# Fitting a minibinder to a thioredoxin-like fold

The surface this binder covers is a hydrophobic patch between helices and strands, bordered by charged side chains and loops. It belongs to a bacterial thioredoxin-like fold domain-containing protein, and the 77-residue minibinder meets it with two helices and a strand. All structures and binding changes here come from computation, not measurement.

Target sequence: MPRNPQFEGSVHAPEFPRDSVWLNTAKPISIRELEGKIVLLDFWTYCCINCLHVLPELKTLERKYREELVVLGVHSGKFTTEKETASIASAIDRYEIEHPVINDHDFQVWQSCGIRAWPSFTLNNPMGRIVGTHSGEGI

Starting binder: GASFFRAFIEAFDRAFRLALEIYSREEIRAAFRSSAYIELISAEDDDGNTRRYVLAIYVPDDGELRPLAYARFTVDA

The two are predicted to dock like this:
């Protein structure tokens, strides 16, 4: 296969906001500590049916590749009640999400990643660079 | 149409399975810790109805990136 310059990462992923609230993890997660792993950010809100339909297949993938892939949920709440950490925690429990989730109530992560719709994802290579983004419609 | 997420998840799994035909899990993880890449590349499609993607895994070889596995998928717009 020929080498293509477009295969190189274009921009380093920004760190998460320092005062962010995290769920489903013992401590806040930094992009730097994830070097060596592929990182997928899953942008969701729990009222989004298409976002929820992705979760079972994503869970299967992250279990299969738990040493090579990290999935982080970015909950960018659409409605006021969905921005509340307790409501997100209940959704995490209800849908049996195992990966860490950040409460992106003010859309800082959403904006820094150029997200425009739910569901969306970004993909980081093991060097912490953003190498894929999809902002779009669900199943 | 097929969901982008589902198509991507299937392509990710397929690319890794192809890589595992050549390298052990430990070798792939070690490559990722040093300089291996994964990229999602969209192929141009101006018909307005489909987008073609390539999920590619690369490893360093002699100071250059060398393809290890490719998985292609297509998503209706």
């Amino acid at each position: 296969m020929p080498r293509n310059p477009q295969f190189e990462g274009s921009v380093h992923a920004p760190e998460f906001p320092r005062d962010s609230v995290w769920l489903n993890t013992a401590k806040p997660i930094s992009i730097r500590e994830l070097e060596g792993k592929i990182v997928l950010l899953d942008f969701w809100t729990y009222c989004c049916i298409n976002c929820l339909h992705v979760l079972p297949e994503l869970k299967t993938l992250e279990r299969k590749y738990r040493e090579e892939l990290v999935v982080l949920g970015v909950h960018s709440g659409k409605f006021t009640t969905e921005k509340e950490t307790a409501s997100i925690a209940s959704a995490i429990d209800r849908y049996e999400i195992e990966h860490p989730v950040i409460n992106d109530h003010d859309f800082q992560v959403w904006q820094s990643c150029g997200i425009r719709a739910w569901p969306s994802f970004t993909l980081n290579n093991p060097m912490g660079r953003i190498v894929g983004t999809h902002s779009g419609e669900g199943i | 149409g097929a969901s982008f997420f589902r198509a991507f998840i299937e392509a990710f799994d397929r690319a890794f399975r192809l890589a595992l035909e050549i390298y052990s899990r430990e070798e792939i993880r070690a490559a990722f810790r040093s300089s291996a890449y994964i990229e999602l590349i969209s192929a141009e499609d101006d018909d307005g109805n489909t987008r073609r993607y390539v999920l590619a895994i690369y490893v360093p070889d002699d100071g250059e990136l060398r393809p290890l596995a490719y998985a292609r998928f297509t998503v209706d717009a």

Each variant is built on and compared with the current lead, initially the starting binder. Mutations always refer to the binder.

## Around the binder's helices and strands

Are S3D and Y53L predicted to be good or bad for binding? The binder's Ser3 has no steady contact, and its Tyr53 only grazes the target's His134.

Result: Neither, so the lead stays. Asp3 and Leu53 make no lasting contact, and probably lie too far out to matter.

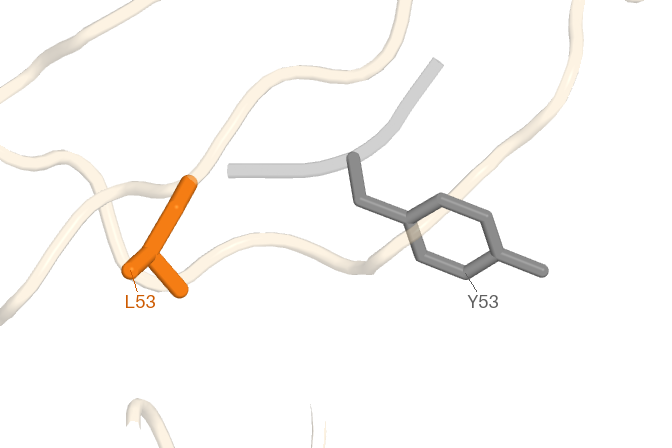
Y53L, with the old binder overlaid on the new pose and the old side chain gray, the new orange and target residues blue, though none is close enough to draw here. Only one of the repeated predictions is pictured each time, with dashes for its possible hydrogen bonds; the text counts only contacts that most of the models share.

Will R17A and R25L let the binder engage more strongly? Arg17 sits near the target's like-charged Lys64. Arg25 hydrogen-bonds to that lysine's backbone, packs on target Tyr65 and forms a salt bridge with Glu68.

Result: No, less strongly in the prediction. The pose shifts, Ala17 touches nothing and Leu25 merely brushes Glu68. Losing Arg25's polar contacts probably outweighs any relief from repulsion.

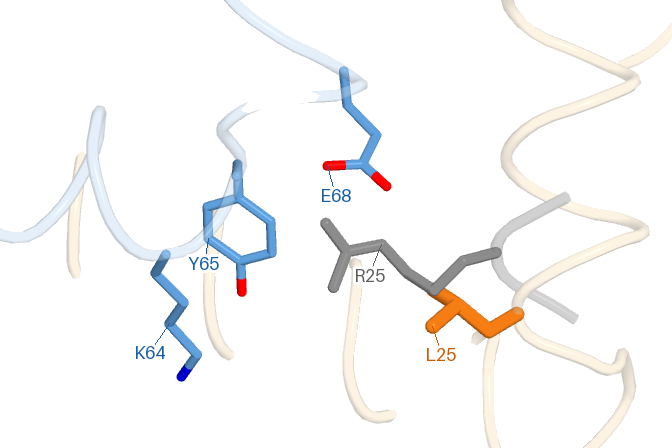
R25L beside target Lys64, Tyr65 and Glu68.

How do F5Y and R29K change affinity? Phe5 packs on the target's Val54, Ser120 and Phe121, while Arg29 lies against Glu67 and pairs with Glu68.

Result: They probably leave it unchanged, and neither is kept. Tyr5 hydrogen-bonds to target Asp42, and Lys29 moves the salt bridge to Glu67. The new bond may only repay the cost of taking a hydroxyl out of water.

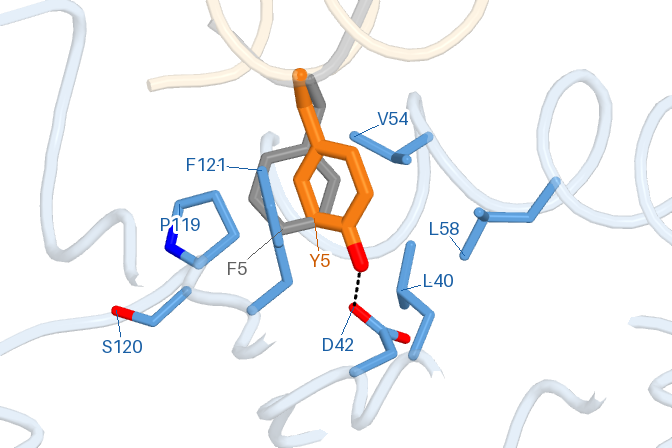
F5Y among target Asp42, Val54, Leu58, Pro119 and Phe121.

Is the effect of I38V and Y53W positive, negative or null? The binder's Ile38 rests on the target's own Ile38 and Asn125; Tyr53 skims target His134.

Result: Null, by prediction. Val38 keeps both contacts and adds target Val131, while Trp53 still hardly reaches His134. Both swaps seem too conservative to matter.

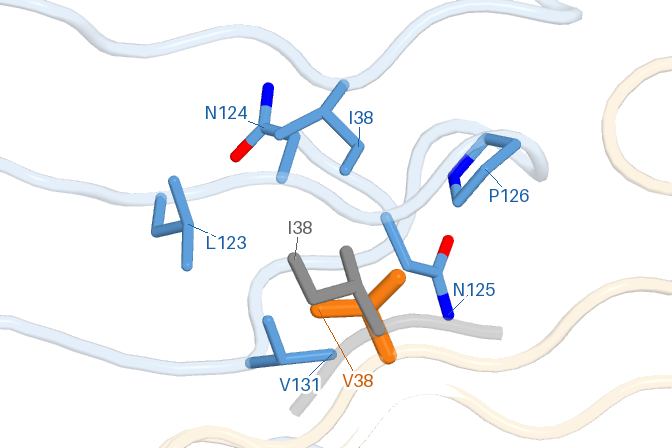
I38V near target Ile38, Asn125 and Val131.

## The hydrophobic patch and its rim

How does binding shift, if at all, with A2I, F5Y and F12L? Ala2 has no steady contact, Phe5 sits on the target's Val54, Ser120 and Phe121, and Phe12 on its Ile38, Leu61, Tyr65 and Leu69.

Result: It is predicted to shift upward, making this the current lead. Ile2 packs on target Asn50, His53 and Val54, Tyr5 bonds to Asp42, and Leu12 only lightly touches Leu61 and Leu69. Since F5Y brought no gain alongside R29K, Ile2's added packing is a plausible cause, though it is not isolated.

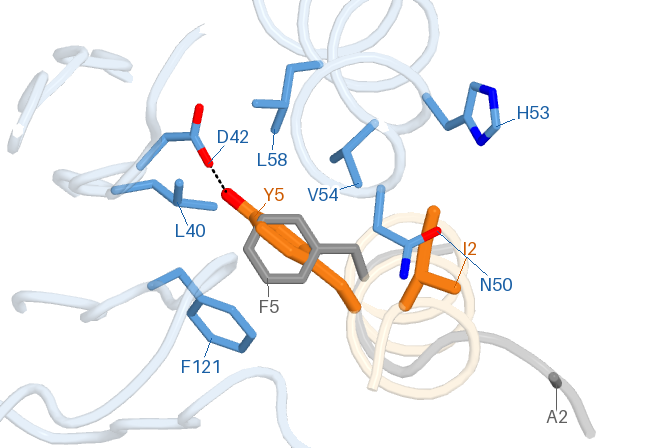
F5Y and A2I with target Asp42, Asn50, His53 and Val54.

Do G1P and L12H help, hurt or make no difference? Gly1 hydrogen-bonds through its backbone to the target's His134 and Gly136, and Leu12 grazes Leu61 and Leu69.

Result: They are predicted to hurt badly. No reliable pose emerges, so explanations are tentative: proline restricts the backbone, and histidine brings polar atoms to a greasy spot.

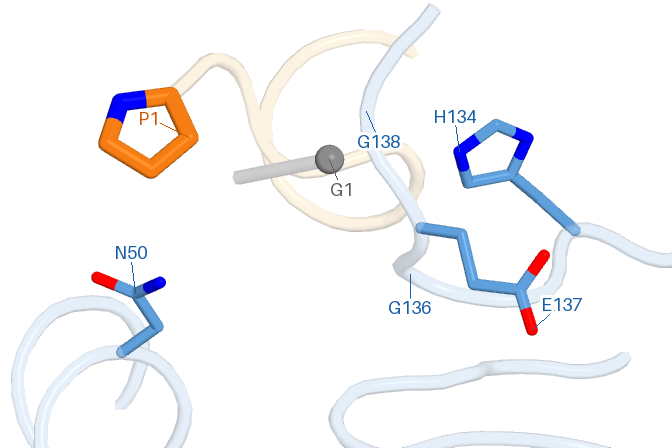
G1P overlaid on the earlier pose, near target His134 and Gly136.

Good or bad for binding: L12Y, F16M and L55V? Leu12 brushes the target's Leu61 and Leu69, Phe16 packs on its Ile38, Tyr65 and Glu68, and Leu55 just reaches Leu123.

Result: Very bad, as modelled, with no dependable pose. Phenylalanine fits position 12 in the starting binder, so tyrosine's hydroxyl is more suspect than its ring. The other mutations could also be responsible.

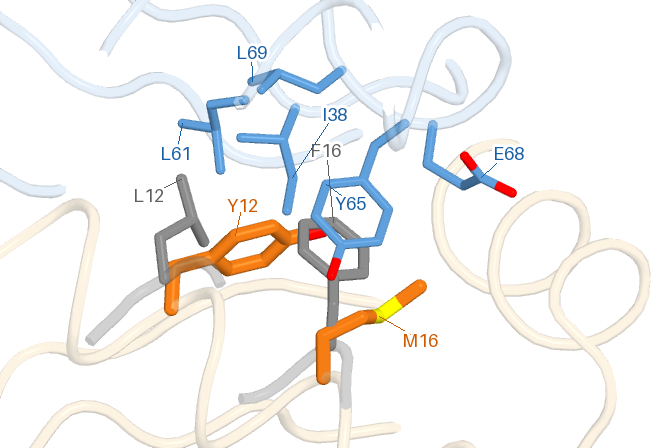
L12Y and F16M overlaid on the earlier pose, with target Ile38, Leu61, Tyr65, Glu68 and Leu69.

Will F4I, R25Q and F32Y strengthen the interaction? Phe4 packs on the target's Phe121 and His134, Arg25 binds its Lys64 backbone and Glu68, and Phe32 covers its Gly36, Ile38, Glu68 and Pro126.

Result: No, predicted binding is much weaker. Ile4 loses Phe121, Gln25 keeps only a hydrogen bond to Glu68, and Tyr32 loses Gly36. Any of these losses could contribute.

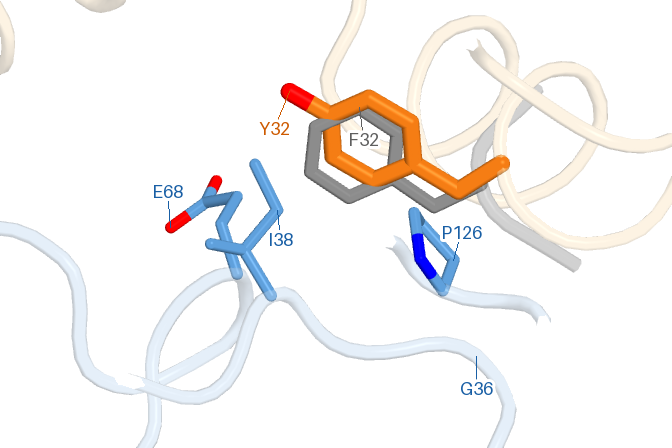
F32Y against target Gly36, Ile38, Glu68 and Pro126.

What do L12I and R29Q do to affinity? Leu12 lightly touches the target's Leu61 and Leu69; Arg29 packs on its Glu67 and Glu68, pairing with Glu67.

Result: They probably leave it unchanged, so the lead stands. Ile12 packs on Leu61 and Gln29 hydrogen-bonds to Glu68. Position 12 stays hydrophobic, and the salt bridge from 29 appears replaceable.

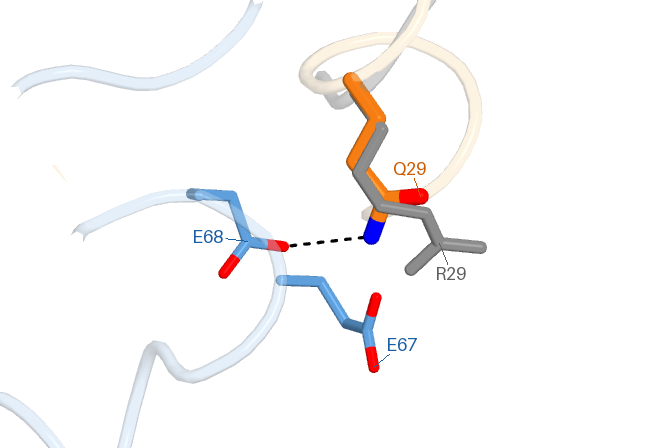
R29Q beside target Glu67 and Glu68.

Are F4M, F16D and R29M positive, negative or null for affinity? Phe4 lies on the target's Phe121 and His134, Phe16 on its Ile38, Tyr65 and Glu68, and Arg29 pairs with Glu67.

Result: Strongly negative in the prediction, which finds no convincing pose. Asp16 would put a negative charge near Glu68, and Met4 gives up an aromatic ring. Either may be costly.

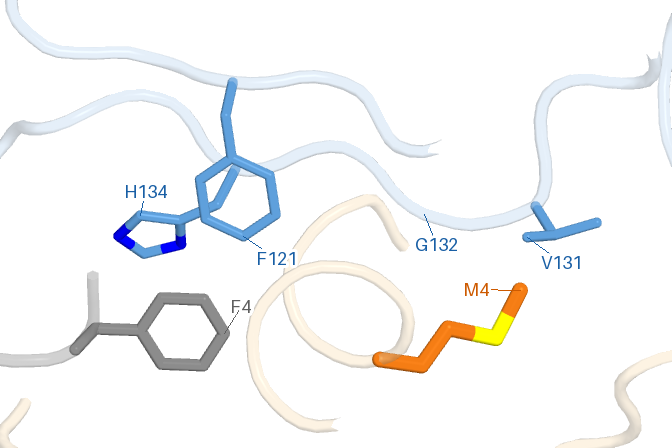
F4M overlaid on the earlier pose, near target Phe121 and His134.

## The end of the first helix and the first strand

Which way, if any, does binding move with F16L and I38A? Phe16 touches the target's Ile38, Tyr65 and Glu68, and the binder's Ile38 touches target Leu123 and Asn125.

Result: It is not predicted to move, and the variant is set aside. Leu16 retains Tyr65 and Ala38 retains Asn125, suggesting that neither position needs its full bulk.

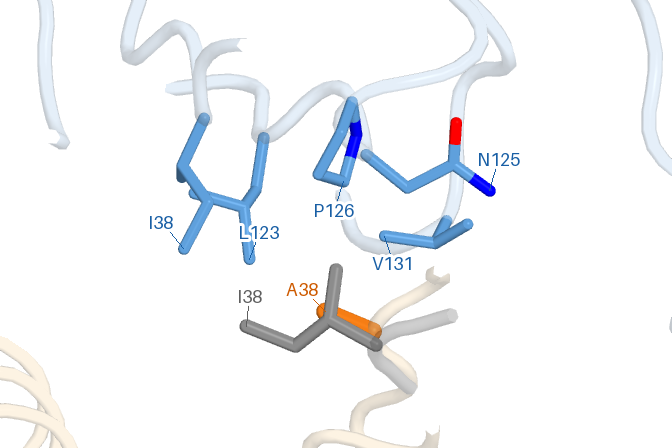
I38A near target Ile38, Leu123 and Asn125.

How do F16L and L20R rate: helpful, harmful or neutral? Phe16 again starts on the target's Ile38, Tyr65 and Glu68, while Leu20 grazes Tyr65.

Result: Helpful, by prediction, and this becomes the current lead. Leu16 packs on Tyr65 and Glu68. Arg20 packs on Tyr65 and takes over Arg25's bonds to Glu68 and the target's Lys64 backbone. Arginine may serve this rim better from position 20, though it is never tested alone.

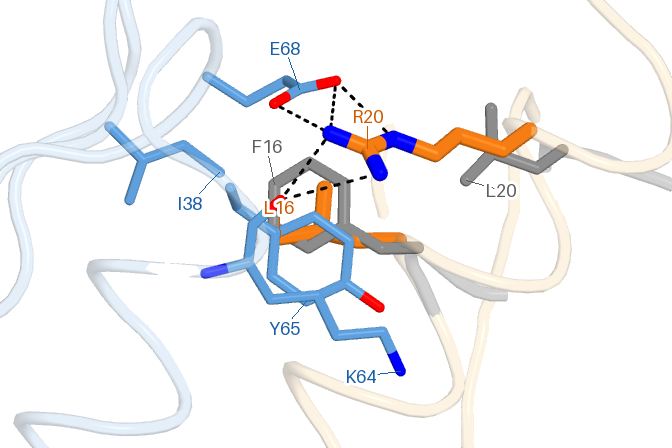
F16L and L20R with target Ile38, Lys64, Tyr65 and Glu68.

Are S35G and E39L good or bad for binding? Ser35 skims the target's Met127, and Glu39 packs on its Pro5.

Result: Good, as computed, so both are carried forward. Gly35 still skims Met127, and Leu39 lies on target Asn4. The binder's Ala36 gains a backbone hydrogen bond to target Asn125 and packs on Pro126, perhaps because glycine lets the loop settle closer.

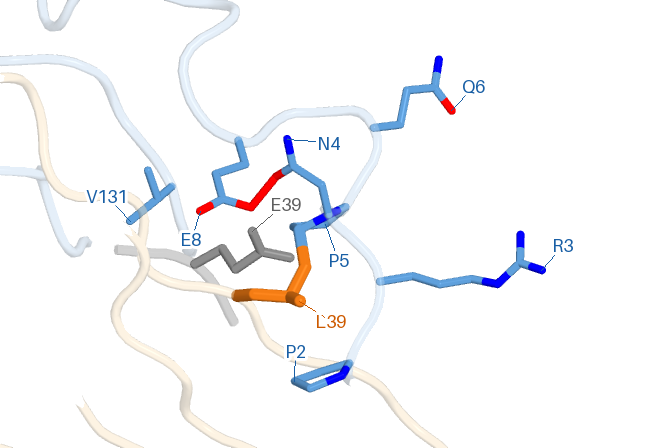
E39L near target Asn4, Pro5 and Glu8.

## The aromatic contacts

Will G1A, F4W and R33G give a tighter grip? Gly1's backbone bonds to the target's His134 and Glu137, Phe4 packs on its Phe121 and His134, and Arg33 brushes Met127.

Result: No, a far looser one is predicted. Trp4 keeps both partners and Gly33 still brushes Met127, but Ala1 loses its bonds and the pose shifts. The larger ring may displace the helix, or glycine may destabilize the second one.

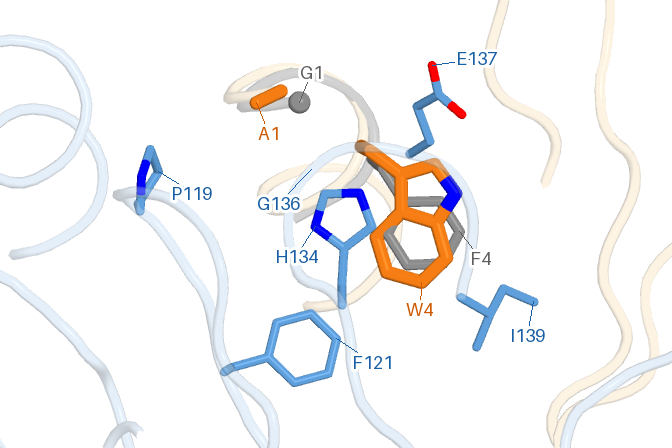
F4W and G1A with target Phe121, His134, Gly136 and Glu137.

How do F4N, F8Y and Y58R affect affinity? Phe4 and Phe8 share the target's Phe121, and also touch His134 and Leu123, respectively. Tyr58 has no steady contact.

Result: They probably lower it sharply. The pose shifts, Asn4 loses Phe121, Tyr8 loses Leu123, and Arg58 makes no contact. Polar groups likely suit this hydrophobic strand surface poorly.

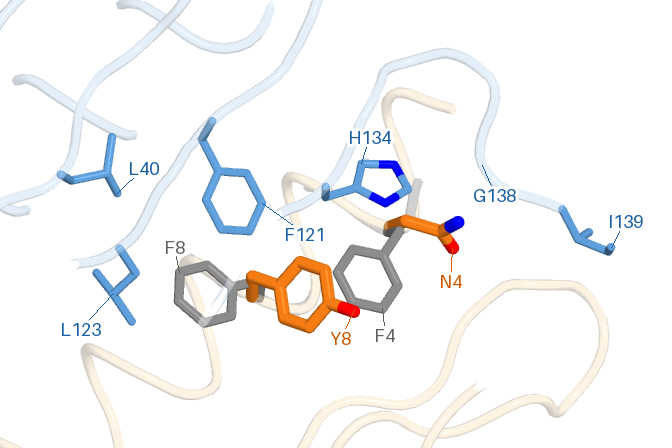
F8Y and F4N over target Phe121, Leu123 and His134.

Is the effect of I2L, R25P and F32M positive, negative or null? Ile2 packs on the target's Asn50, His53 and Val54, Arg25 now pairs with its Glu67, and Phe32 covers its Gly36, Ile38, Glu68 and Pro126.

Result: Negative, as modelled. Leu2 loses Val54, Pro25 cannot form the salt bridge, and Met32 loses Gly36. Several small losses may be adding up.

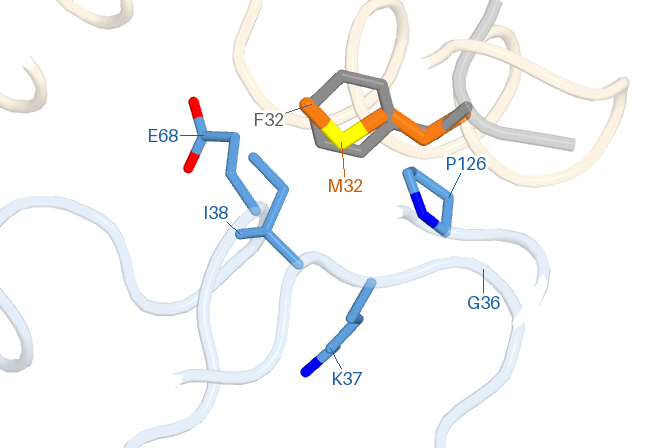
F32M against target Gly36, Ile38, Glu68 and Pro126.

## The loop and its neighbors

Does binding shift with A36P and Y37R? Ala36 bonds through its backbone to the target's Asn125 and packs on Pro126, while Tyr37 grazes Glu8 and Asn125.

Result: It shifts upward in the prediction, giving a new lead. Pro36 keeps both contacts and adds target Met127, and Arg37 hydrogen-bonds to Glu8's backbone. A stiffer loop, the new bond or both could explain the gain.

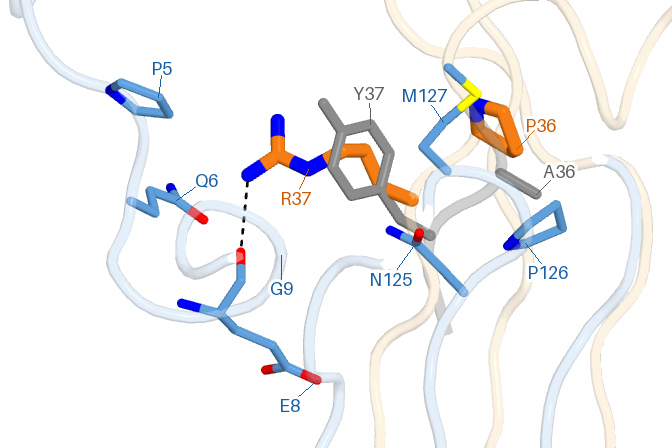
A36P and Y37R with target Glu8, Asn125, Pro126 and Met127.

Do F32L, S42E and E44I help, hurt or come out neutral? Phe32 spans the target's Gly36, Ile38, Glu68 and Pro126; Ser42 and Glu44 have no steady contacts.

Result: They are expected to hurt greatly. Leu32 loses target Gly36 and Ile38, while Glu42 and Ile44 touch nothing. The missing ring is the likeliest cause, although indirect effects remain possible.

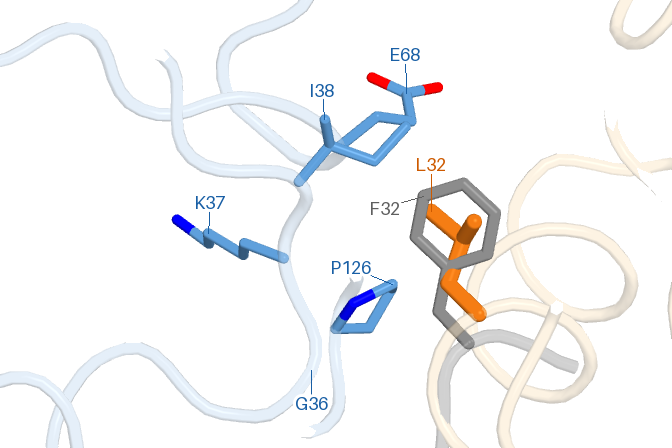
F32L near target Gly36, Ile38, Glu68 and Pro126.

Good or bad for binding: I38S and L40E? The binder's Ile38 packs on target Ile38, Asn125, Pro126 and Val131, and Leu40 just touches Val131.

Result: Very bad, by prediction. Ser38 only grazes Pro126, Glu40 makes no contact, and the binder's Pro36 loses its packing. Alanine is tolerated at 38 in an earlier lead, so added polarity seems a likelier problem than size.

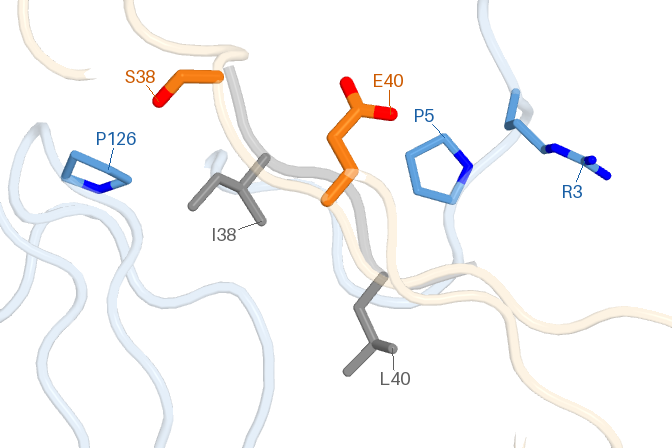
I38S and L40E, with the old binder overlaid on the new pose, near target Arg3, Pro5 and Pro126.

## What this target wants

The best design is the A36P and Y37R variant, which also carries A2I, F5Y, F12L, F16L, L20R, S35G and E39L. It is predicted to bind far better than the starting binder, with a confidently modelled interface.

Final binder: GISFYRAFIEALDRALRLAREIYSREEIRAAFRSGPRILLISAEDDDGNTRRYVLAIYVPDDGELRPLAYARFTVDA

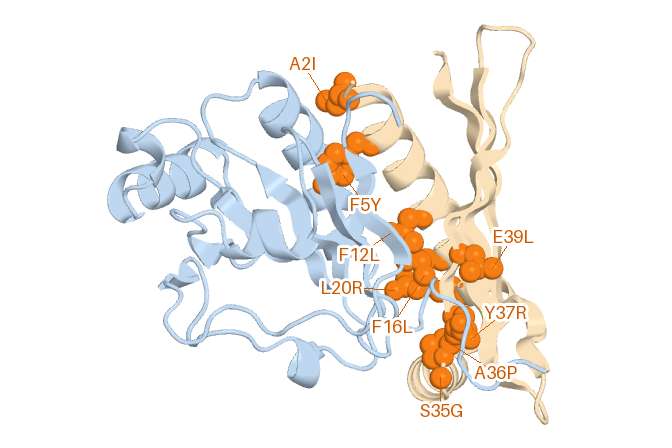
The final complex, with the target pale blue, the binder pale orange and side chains that differ from the start as orange spheres.

The predictions favor a largely hydrophobic face on the first helix: Ile2 against target Val54, Phe4 and Phe8 against Phe121, Ile9 against Leu58 and Leu61, and nonpolar residues at 12 and 16, where leucine suffices. Tyr5 can reach target Asp42, though that bond shows no clear benefit by itself.

At the rim, they favor arginines at 20 and 25, facing target Glu68 and Glu67, while position 29 is more forgiving. Around target Pro126, they favor Phe32, a Gly35 and Pro36 loop followed by Arg37, and a nonpolar residue at 38.

They argue against replacing Gly1, Phe4 or Phe32, and against polar side chains at 8, 12, 16, 38 or 40. Every variant doing so is predicted to bind less well, although each carries several mutations, so no single position is shown to be the cause.